Designing a minibinder against a TfoX N-terminal domain

A binder at this site must solve a mixed chemical problem. The target, a TfoX N-terminal domain-containing protein from Flavobacteriaceae, presents strands and loops where nonpolar side chains lie among charges and exposed backbone. Covering nonpolar surface is favorable, but any polar group buried along the way needs a partner to replace its water.

The target sequence is: MAASTDYLDFILDQLSNWKTIHYKRMFGCIGLYADDLMFGIVSKELLYFKVDESNKADYLAAGSEALKLFKNNSVVASFYEVPIEILEDANQVIAWAKVSLEIQKSKDKK

The starting binder, a helical protein of 86 residues, is: DEEERLKDQLEEIAERDVKESEEAQDAFAQTLFLLESFDQARIFIRLLSRARRLGLSVARFLFGYYRAMRRRDRRAIRRYTRFARQ

This is the structural model for those sequences.
């Protein structure tokens, strides 16, 4: 099922004390942007944040898996599922989002 | 509809040319969310399809286009667009 407006609104509310978040729908998913950088993706009622080696341990400890696209899971993105307990705590989801945005900012300098 | 057609074409490219490399998969995924229109999606599809037809490295064209789009490098984007139209 494509991402719903109600779920998106909840996520935006949880992040509202952090930054102005822009979003764009494409191919049944939603890209989440801060400072013109995509730090998150919403797909099928799950929220995913950008991950690299600096933050992967937190996601793996929670049992989160990487986002897989298309029917055959032919594309695995470096975005991992944000645990619901993190999403439900605005301070924590903002903290995790900040790390993901910083990852994307570091890649833009290269 | 058009979106579903494009998604099917992208899925075929991903399965055929991208699936075997984690770096290519990540670049492919992020490029999808850099596309601002279905016209750009068609260009992306044509770009990779033409590279494949010519026996060139699909991954190299994918990474080049991804970097150009991410950096908003208009000259590079125009070069890839021109290649895709041939």
């Amino acid at each position: 099922m494509a991402a719903s407006t109600d779920y998106l609104d909840f996520i935006l509310d949880q992040l509202s004390n952090w930054k102005t978040i822009h979003y764009k729908r494409m191919f049944g998913c939603i890209g989440l942007y801060a400072d013109d950088l995509m730090f998150g993706i919403v797909s099928k009622e799950l929220l995913y944040f950008k991950v690299d080696e600096s933050n992967k341990a937190d996601y793996l400890a929670a049992g989160s898996e990487a986002l897989k696209l298309f029917k055959n899971n032919s594309v695995v993105a470096s975005f991992y599922e944000v645990p619901i307990e993190i999403l439900e705590d605005a301070n924590q989801v903002i903290a995790w989002a900040k790390v993901s945005l910083e990852i994307q900012k570091s890649k833009d300098k290269k | 509809d058009e979106e579903e057609r494009l998604k099917d074409q992208l899925e075929e490219i991903a399965e055929r040319d991208v699936k075997e490399s984690e770096e290519a998969q990540d670049a492919f995924a992020q490029t999808l969310f850099l596309l601002e229109s279905f016209d750009q999606a068609r260009i992306f599809i044509r770009l990779l399809s033409r590279a494949r037809r010519l026996g060139l490295s699909v991954a190299r064209f994918l990474f080049g286009y991804y970097r150009a789009m991410r950096r908003r490098d208009r000259r590079a984007i125009r070069r890839y667009t021109r290649f895709a139209r041939q």

Every structure and binding outcome here comes from computation, and none from experiment. Each design is compared with the parent sequence, the best one found up to that point.

Glu3→Tyr, in the binder's first helix, likely makes a looser binder than the parent sequence. Both residues lie against target Phe27 and hydrogen-bond to its backbone, so the contacts do not explain the decline. Glu3 stays.

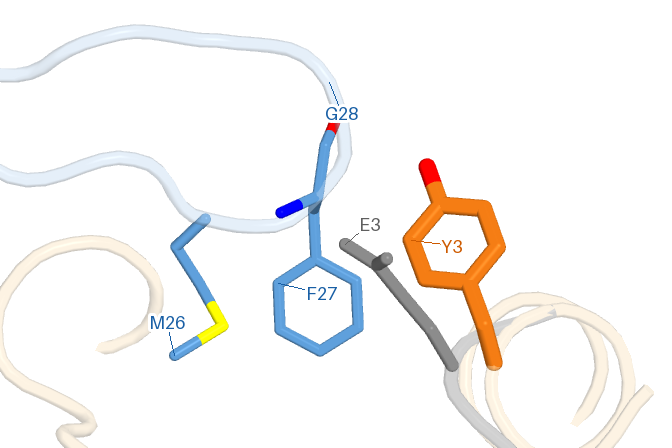
Glu3→Tyr beside target Met26, Phe27 and Gly28, with the old side chain gray, the new one orange and target residues blue. In every panel, a dashed line is a polar contact in that particular model; the text goes by what most predictions agree on, which may be fewer bonds.

Grafting Leu32→Trp and Phe33→Arg onto the second helix is predicted to loosen the binder's grip greatly. In the parent sequence, Leu32 meets target Phe70, while Phe33 rests on target Cys29, Met38 and Ile41. The new design cannot be placed reliably. Added bulk or a charge on nonpolar surface could be responsible, and neither replacement is kept.

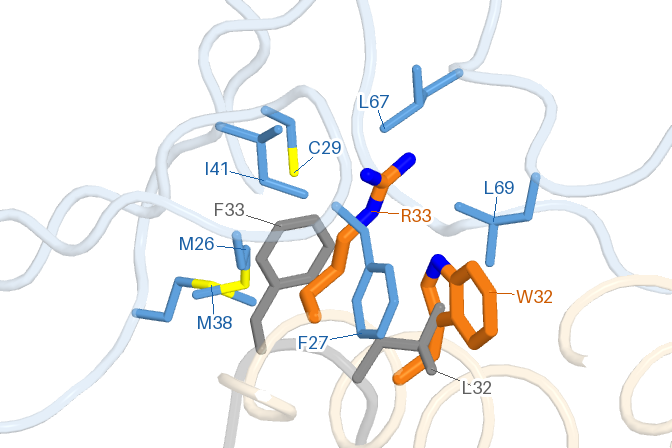
Leu32→Trp and Phe33→Arg near target Phe27, Cys29, Met38 and Ile41.

Swapped into the parent sequence, Leu10→Trp in the first helix and Lys19→His in the following loop impair modelled binding. Tryptophan touches target Phe27 and Phe70 as leucine does, and histidine, like lysine, only grazes target Ser74. The contacts offer no clear cause. The pair is dropped.

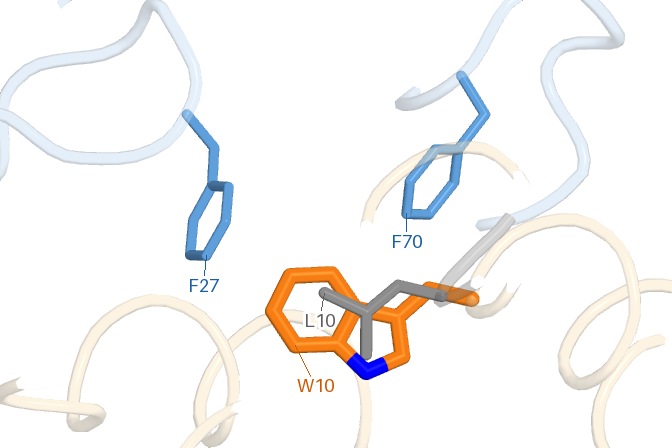
Leu10→Trp with target Phe27 and Phe70.

Following Leu10→Ile and Gln30→Trp, the target is expected to be bound far worse, and both are discarded. No dependable complex emerges. In the parent sequence, Gln30 on the second helix lies against target Phe79 and hydrogen-bonds to target Gln104. Tryptophan may be too large there, although isoleucine's branching could also disturb the fit against target Phe27 and Phe70.

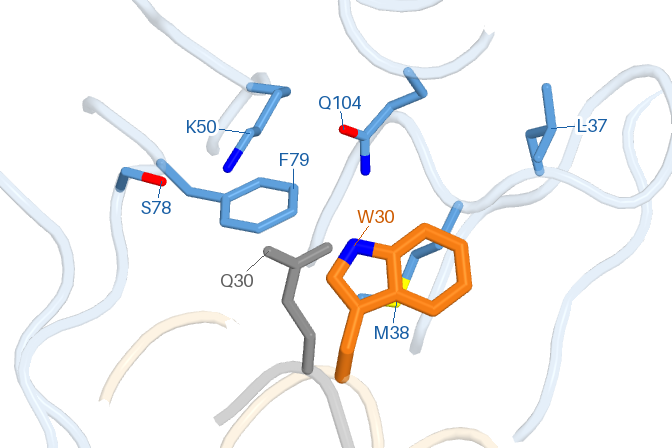
Gln30→Trp near target Met38, Phe79 and Gln104.

Asp26→Gln, in the second helix, weakens predicted binding. Aspartate forms a salt bridge with target Lys50 and hydrogen-bonds to the side chain and backbone of target Ser78. Neutral, longer glutamine merely rests against that serine. Losing these polar links probably accounts for the result, and Asp26 remains.

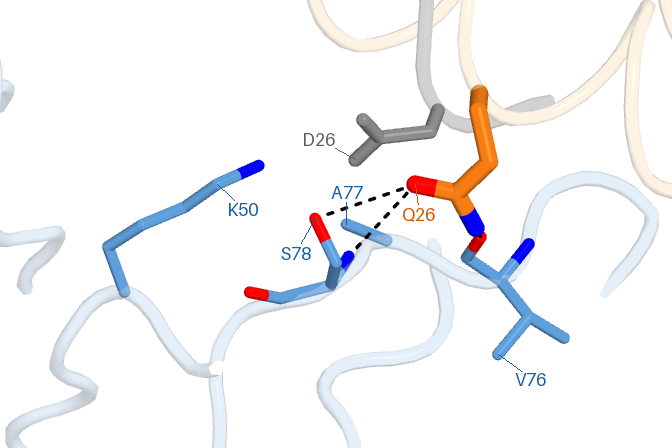
Asp26→Gln near target Lys50 and Ser78.

In the design with Phe28→Asn and Arg72→His, the binder's computed hold is much weaker. Originally, Phe28 on its second helix covers target Phe70 and Val75, and its loop residue Arg72 touches target Asp36. Afterward the binding position is uncertain. A small amide is plausibly a poor substitute for the ring, but its effect cannot be separated from the histidine's. Neither carries forward.

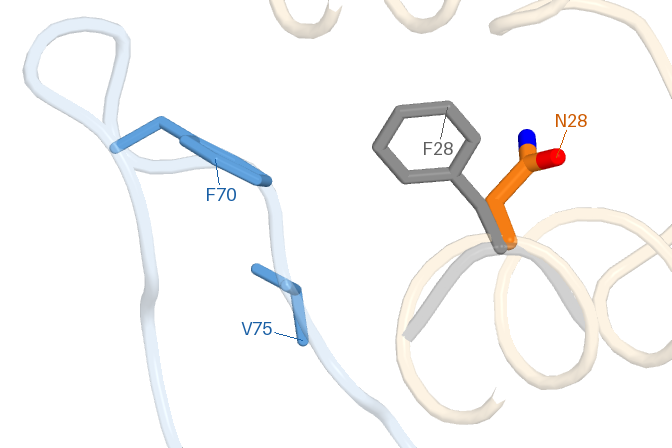
Phe28→Asn with target Phe70 and Val75.

Leu32→His with Arg70→Pro likely makes a far looser binder, so the parent sequence stands. Again there is no trustworthy arrangement of the chains. Histidine brings polarity where leucine meets target Phe70. Proline may distort the fourth helix, and it removes an arginine that pairs with target Asp108 and bonds to the backbone of target Gln104. Either replacement could do the damage.

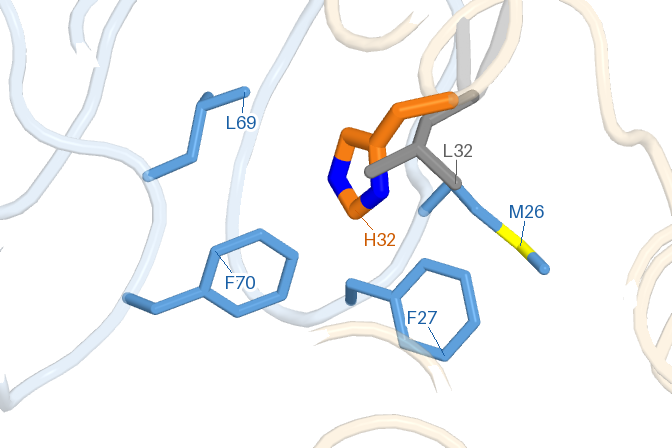
Leu32→His near target Met26, Phe27, Leu69 and Phe70.

Grafting Glu3→Tyr and Gln30→Thr onto the parent sequence loosens its modelled grip. Tyrosine again preserves the contacts with target Phe27, while the shorter threonine loses target Phe79 and Gln104. Since the tyrosine is unfavorable alone, threonine's share is unclear. Both are set aside.

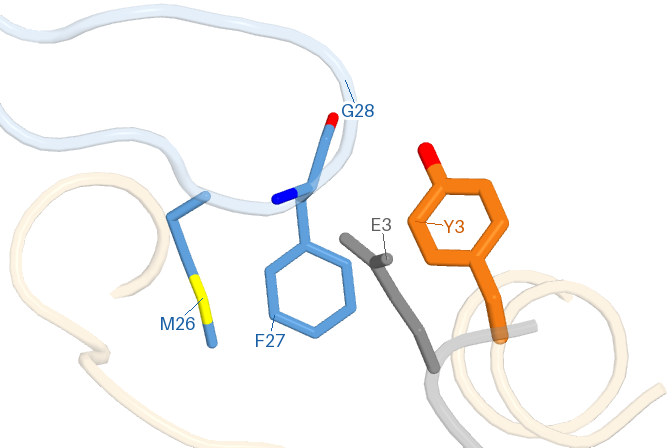
Glu3→Tyr with target Met26, Phe27 and Gly28.

Swapped into the first helix, Ala14→Phe greatly boosts predicted binding and enters the parent sequence. Alanine scarcely reaches the target, whereas phenylalanine lies across target Ser74, Val75 and Val76, probably filling unused space and shielding nonpolar surface from water. The neighbors adjust too. Binder Leu6 meets target Phe27, binder Asp8 forms a salt bridge with target Lys71, and binder Glu11 shifts its hydrogen bond from the backbone of target Lys71 to that of Asn72.

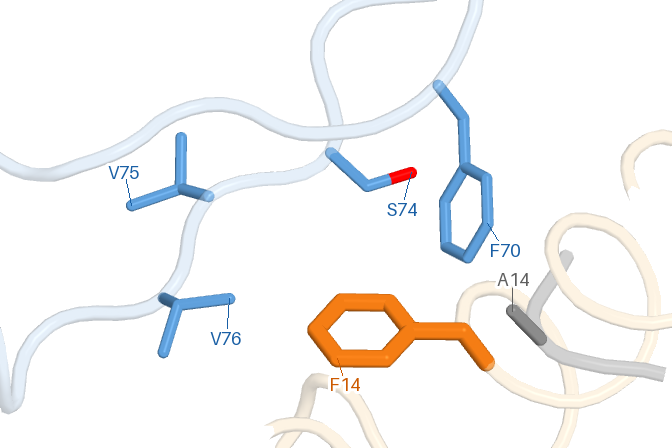
Ala14→Phe with target Phe70, Ser74, Val75 and Val76.

Following Arg60→Pro, in the fourth helix, the target is predicted to be bound better, and the proline is carried forward. Neither residue makes lasting contact with the target, and binder Leu32 loses target Phe70. Proline usually disrupts helices, and the contacts leave this gain unexplained.

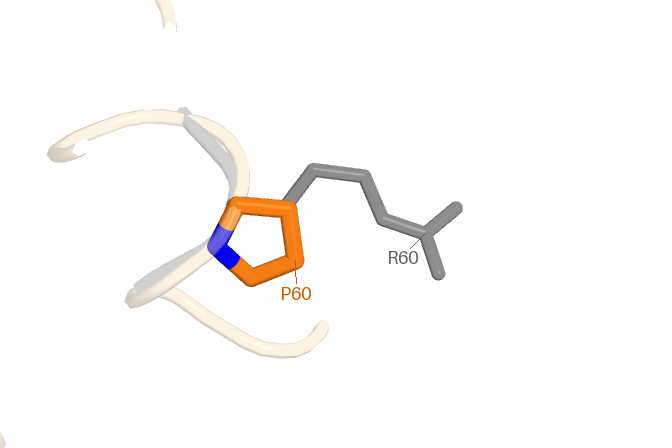
Arg60→Pro, with no target residue close enough to be drawn.

Ala29→Ser, in the second helix, sharply weakens computed binding and is rejected. Alanine now sits against target Val76, but serine meets target Ala77 instead. Binder Leu6, Gln25 and Arg72 also lose contacts with target Phe27, Val76 and Asp36, respectively. A hydroxyl without a partner may be costly in such close quarters.

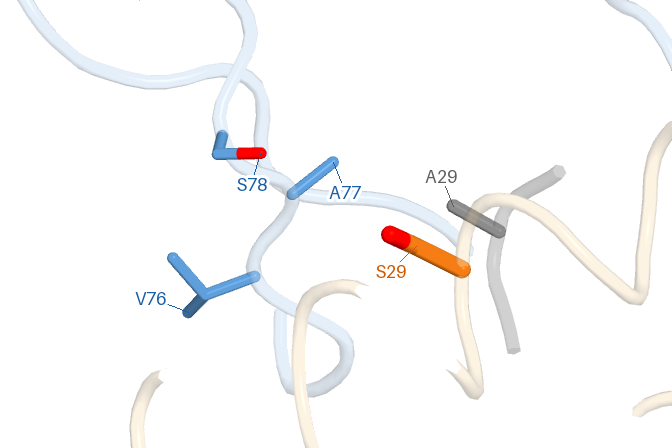
Ala29→Ser beside target Val76, Ala77 and Ser78.

In the Asp26→Ser design, the binder's predicted hold is much weaker. Serine still hydrogen-bonds to target Lys50 and Ser78, but the salt bridge disappears. Together with the glutamine result, this suggests that polarity alone is insufficient and the negative charge matters. Aspartate is retained.

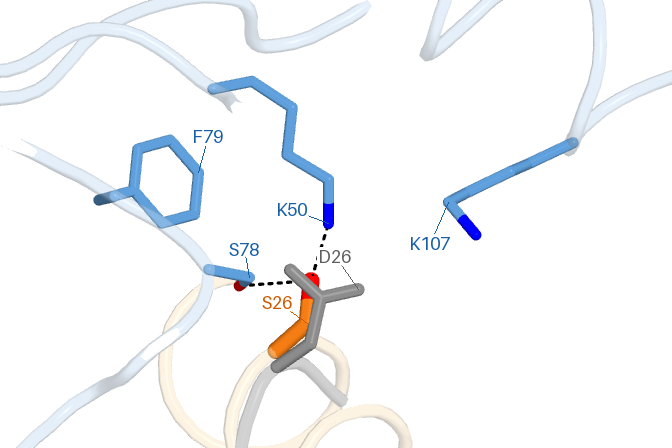
Asp26→Ser with target Lys50, Ser78, Phe79 and Lys107.

Phe33→Tyr likely makes a looser binder and is not adopted. Tyrosine keeps target Cys29, Met38 and Ile41 and the backbone bond to target Tyr33, but loses target Ile30 and Gly31. Its hydroxyl may fit poorly in this largely nonpolar patch.

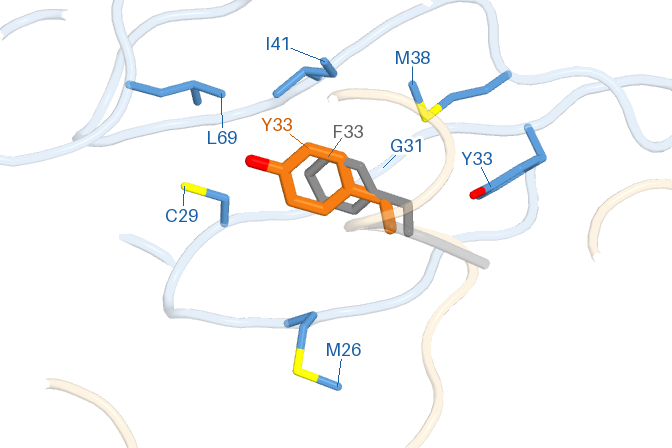
Phe33→Tyr near target Cys29, Gly31, Tyr33, Met38 and Ile41.

Grafting Glu11→Leu onto the first helix severely loosens the modelled grip. Glutamate lies against target Phe70 and hydrogen-bonds to target Ser74 and the backbone of target Lys71 and Asn72. Leucine touches only that lysine, and binder Phe14 and Gln25 lose target Val76. A hydrocarbon cannot supply the bonds that seem to position this target loop, so Glu11 stays.

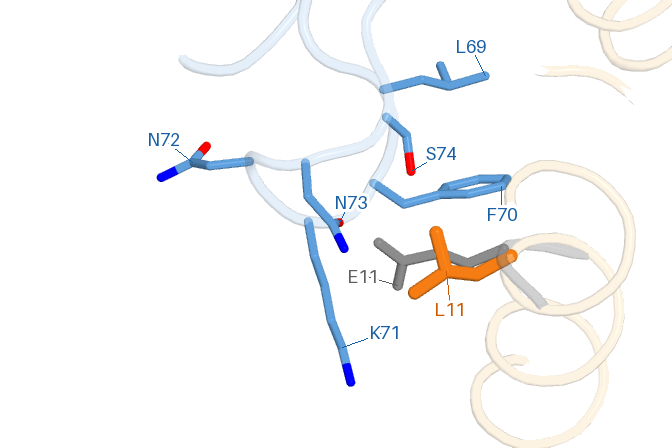
Glu11→Leu along target residues Leu69 through Ser74.

Swapped into the parent sequence, Gln30→Arg greatly impairs predicted binding. Arginine keeps target Met38 and gains a salt bridge to target Asp108, but gives up target Phe79 and the hydrogen bond to target Gln104. Elsewhere, binder Glu36 pairs with target Lys24, while binder Arg72 loses its bridge to target Asp36. New charge pairs apparently cannot make up for glutamine's fit, and Gln30 remains.

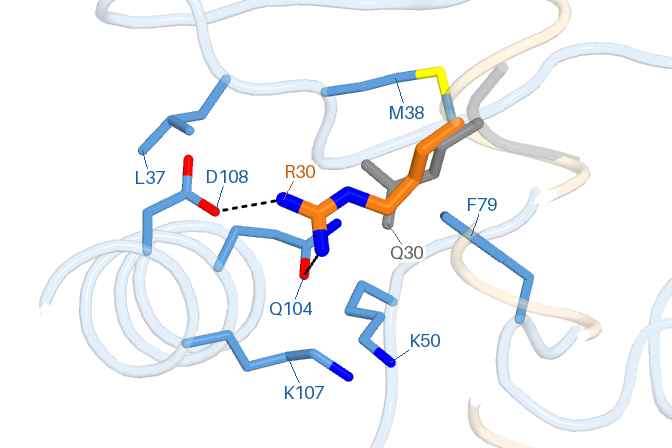
Gln30→Arg near target Met38, Phe79, Gln104 and Asp108.

Following Glu3→Asp, the target is expected to be bound worse. Shorter by one methylene, aspartate only brushes target Phe27, where glutamate lies against the ring. Lost reach is a plausible cause, since the charge is unchanged, though the earlier tyrosine suggests that reach alone is not enough. The replacement is dropped.

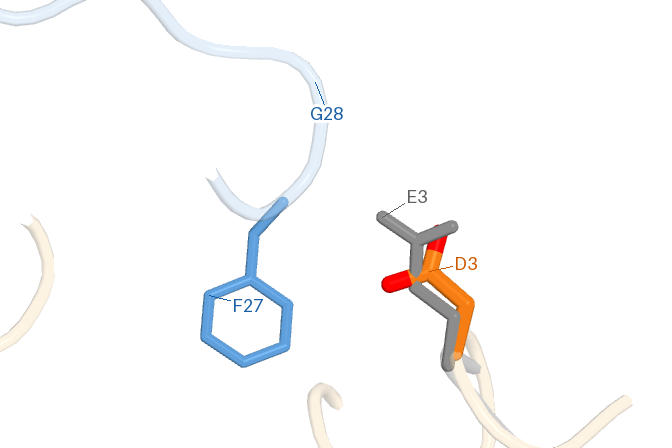
Glu3→Asp near target Phe27 and Gly28.

Phe14→Tyr with Glu36→Met greatly weakens computed binding. The binder settles in a different orientation, where tyrosine makes no consistent contact in place of phenylalanine's packing on target Ser74 through Val76. Binder loop residue 36 goes from skimming target Lys24 and Met26 to skimming target Tyr33 and Met38. The added hydroxyl may be hard to accommodate, but it is not tested alone. Neither replacement is kept.

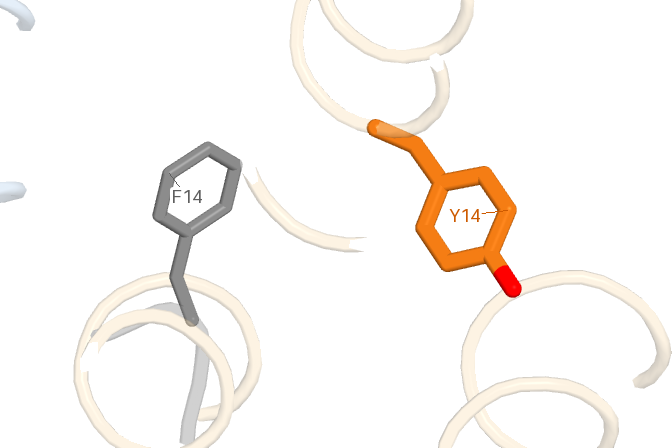
Phe14→Tyr, with the old binder laid onto the new pose and no target residue close enough to be drawn.

In the design with Glu15→Ala and Phe33→Val, the predicted hold is stronger, and both join the parent sequence. Alanine, in the first helix, gives up a hydrogen bond to target Ser74. Valine keeps target Met38 and gains target Lys24, while losing phenylalanine's other contacts. Meanwhile, binder Leu32 gains target Phe27 and Phe70, and binder Lys7 also reaches the latter. A smaller residue 33 may let the binder settle onto these rings, although neither replacement can be credited separately.

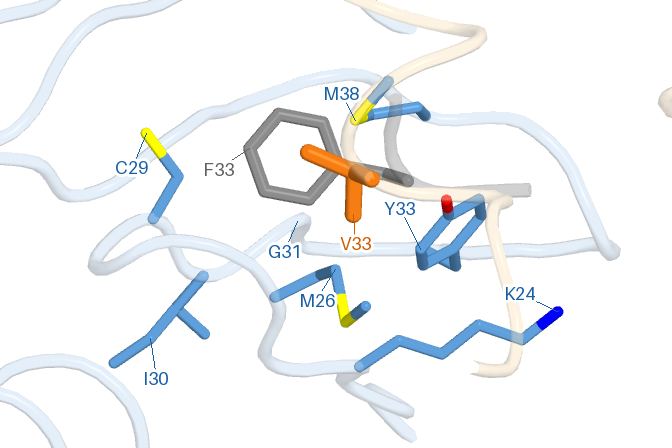
Phe33→Val near target Lys24, Cys29, Tyr33 and Met38.

Ala41→Ile, in the third helix, likely makes a far looser binder and is discarded. Isoleucine keeps alanine's contact with target Phe27 and adds target Met26. However, binder Lys7 and Leu32 lose target Phe70 as binder Phe14 gains it, and binder Glu11 loses its bond to target Ser74. The extra bulk may push the other helices out of position.

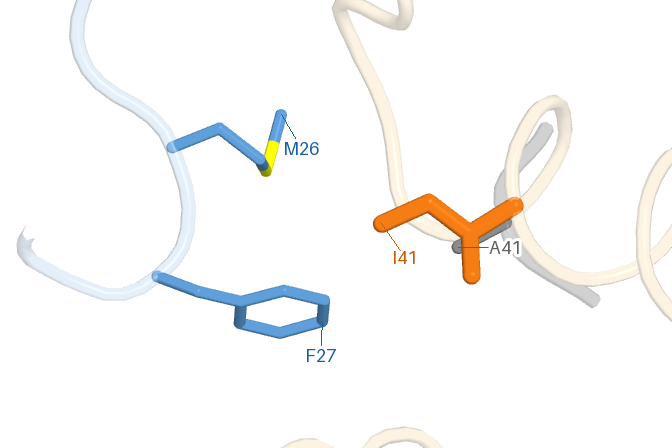
Ala41→Ile with target Met26 and Phe27.

The best design carries Ala14→Phe, Glu15→Ala, Phe33→Val and Arg60→Pro, and is predicted to bind far better than the starting binder. Its sequence is: DEEERLKDQLEEIFARDVKESEEAQDAFAQTLVLLESFDQARIFIRLLSRARRLGLSVAPFLFGYYRAMRRRDRRAIRRYTRFARQ

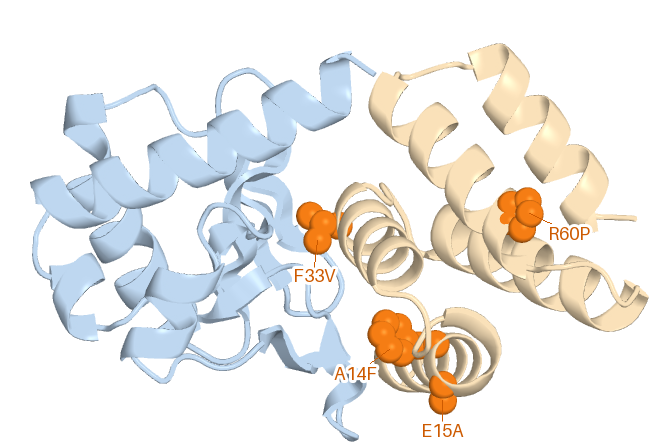
The final complex, with the target pale blue, the binder pale orange and side chains that differ from the start as orange spheres.

The predictions favor a binder that covers target Phe27 and Phe70 with nonpolar side chains, here binder Leu6, Leu10, Phe28, Leu32 and Phe38, and that lays a phenylalanine from position 14 against target Ser74 and Val76. Around this core they favor specific polar partners: binder Glu11 for target Asn72 and Ser74, binder Asp26 for target Lys50 and Ser78, and binder Gln30 for target Gln104. Binder Asp8, Arg70 and Arg72 add salt bridges to target Lys71, Asp108 and Asp36, respectively.

The predictions also favor alanine at binder positions 29 and 41, glutamate at 3, and valine at 33 when paired with alanine at 15. They disfavor removing the carboxylate at 11 or 26, adding a hydroxyl at 29 or 33, and introducing arginine at 30 or isoleucine at 41, even where the larger side chain makes new contacts of its own.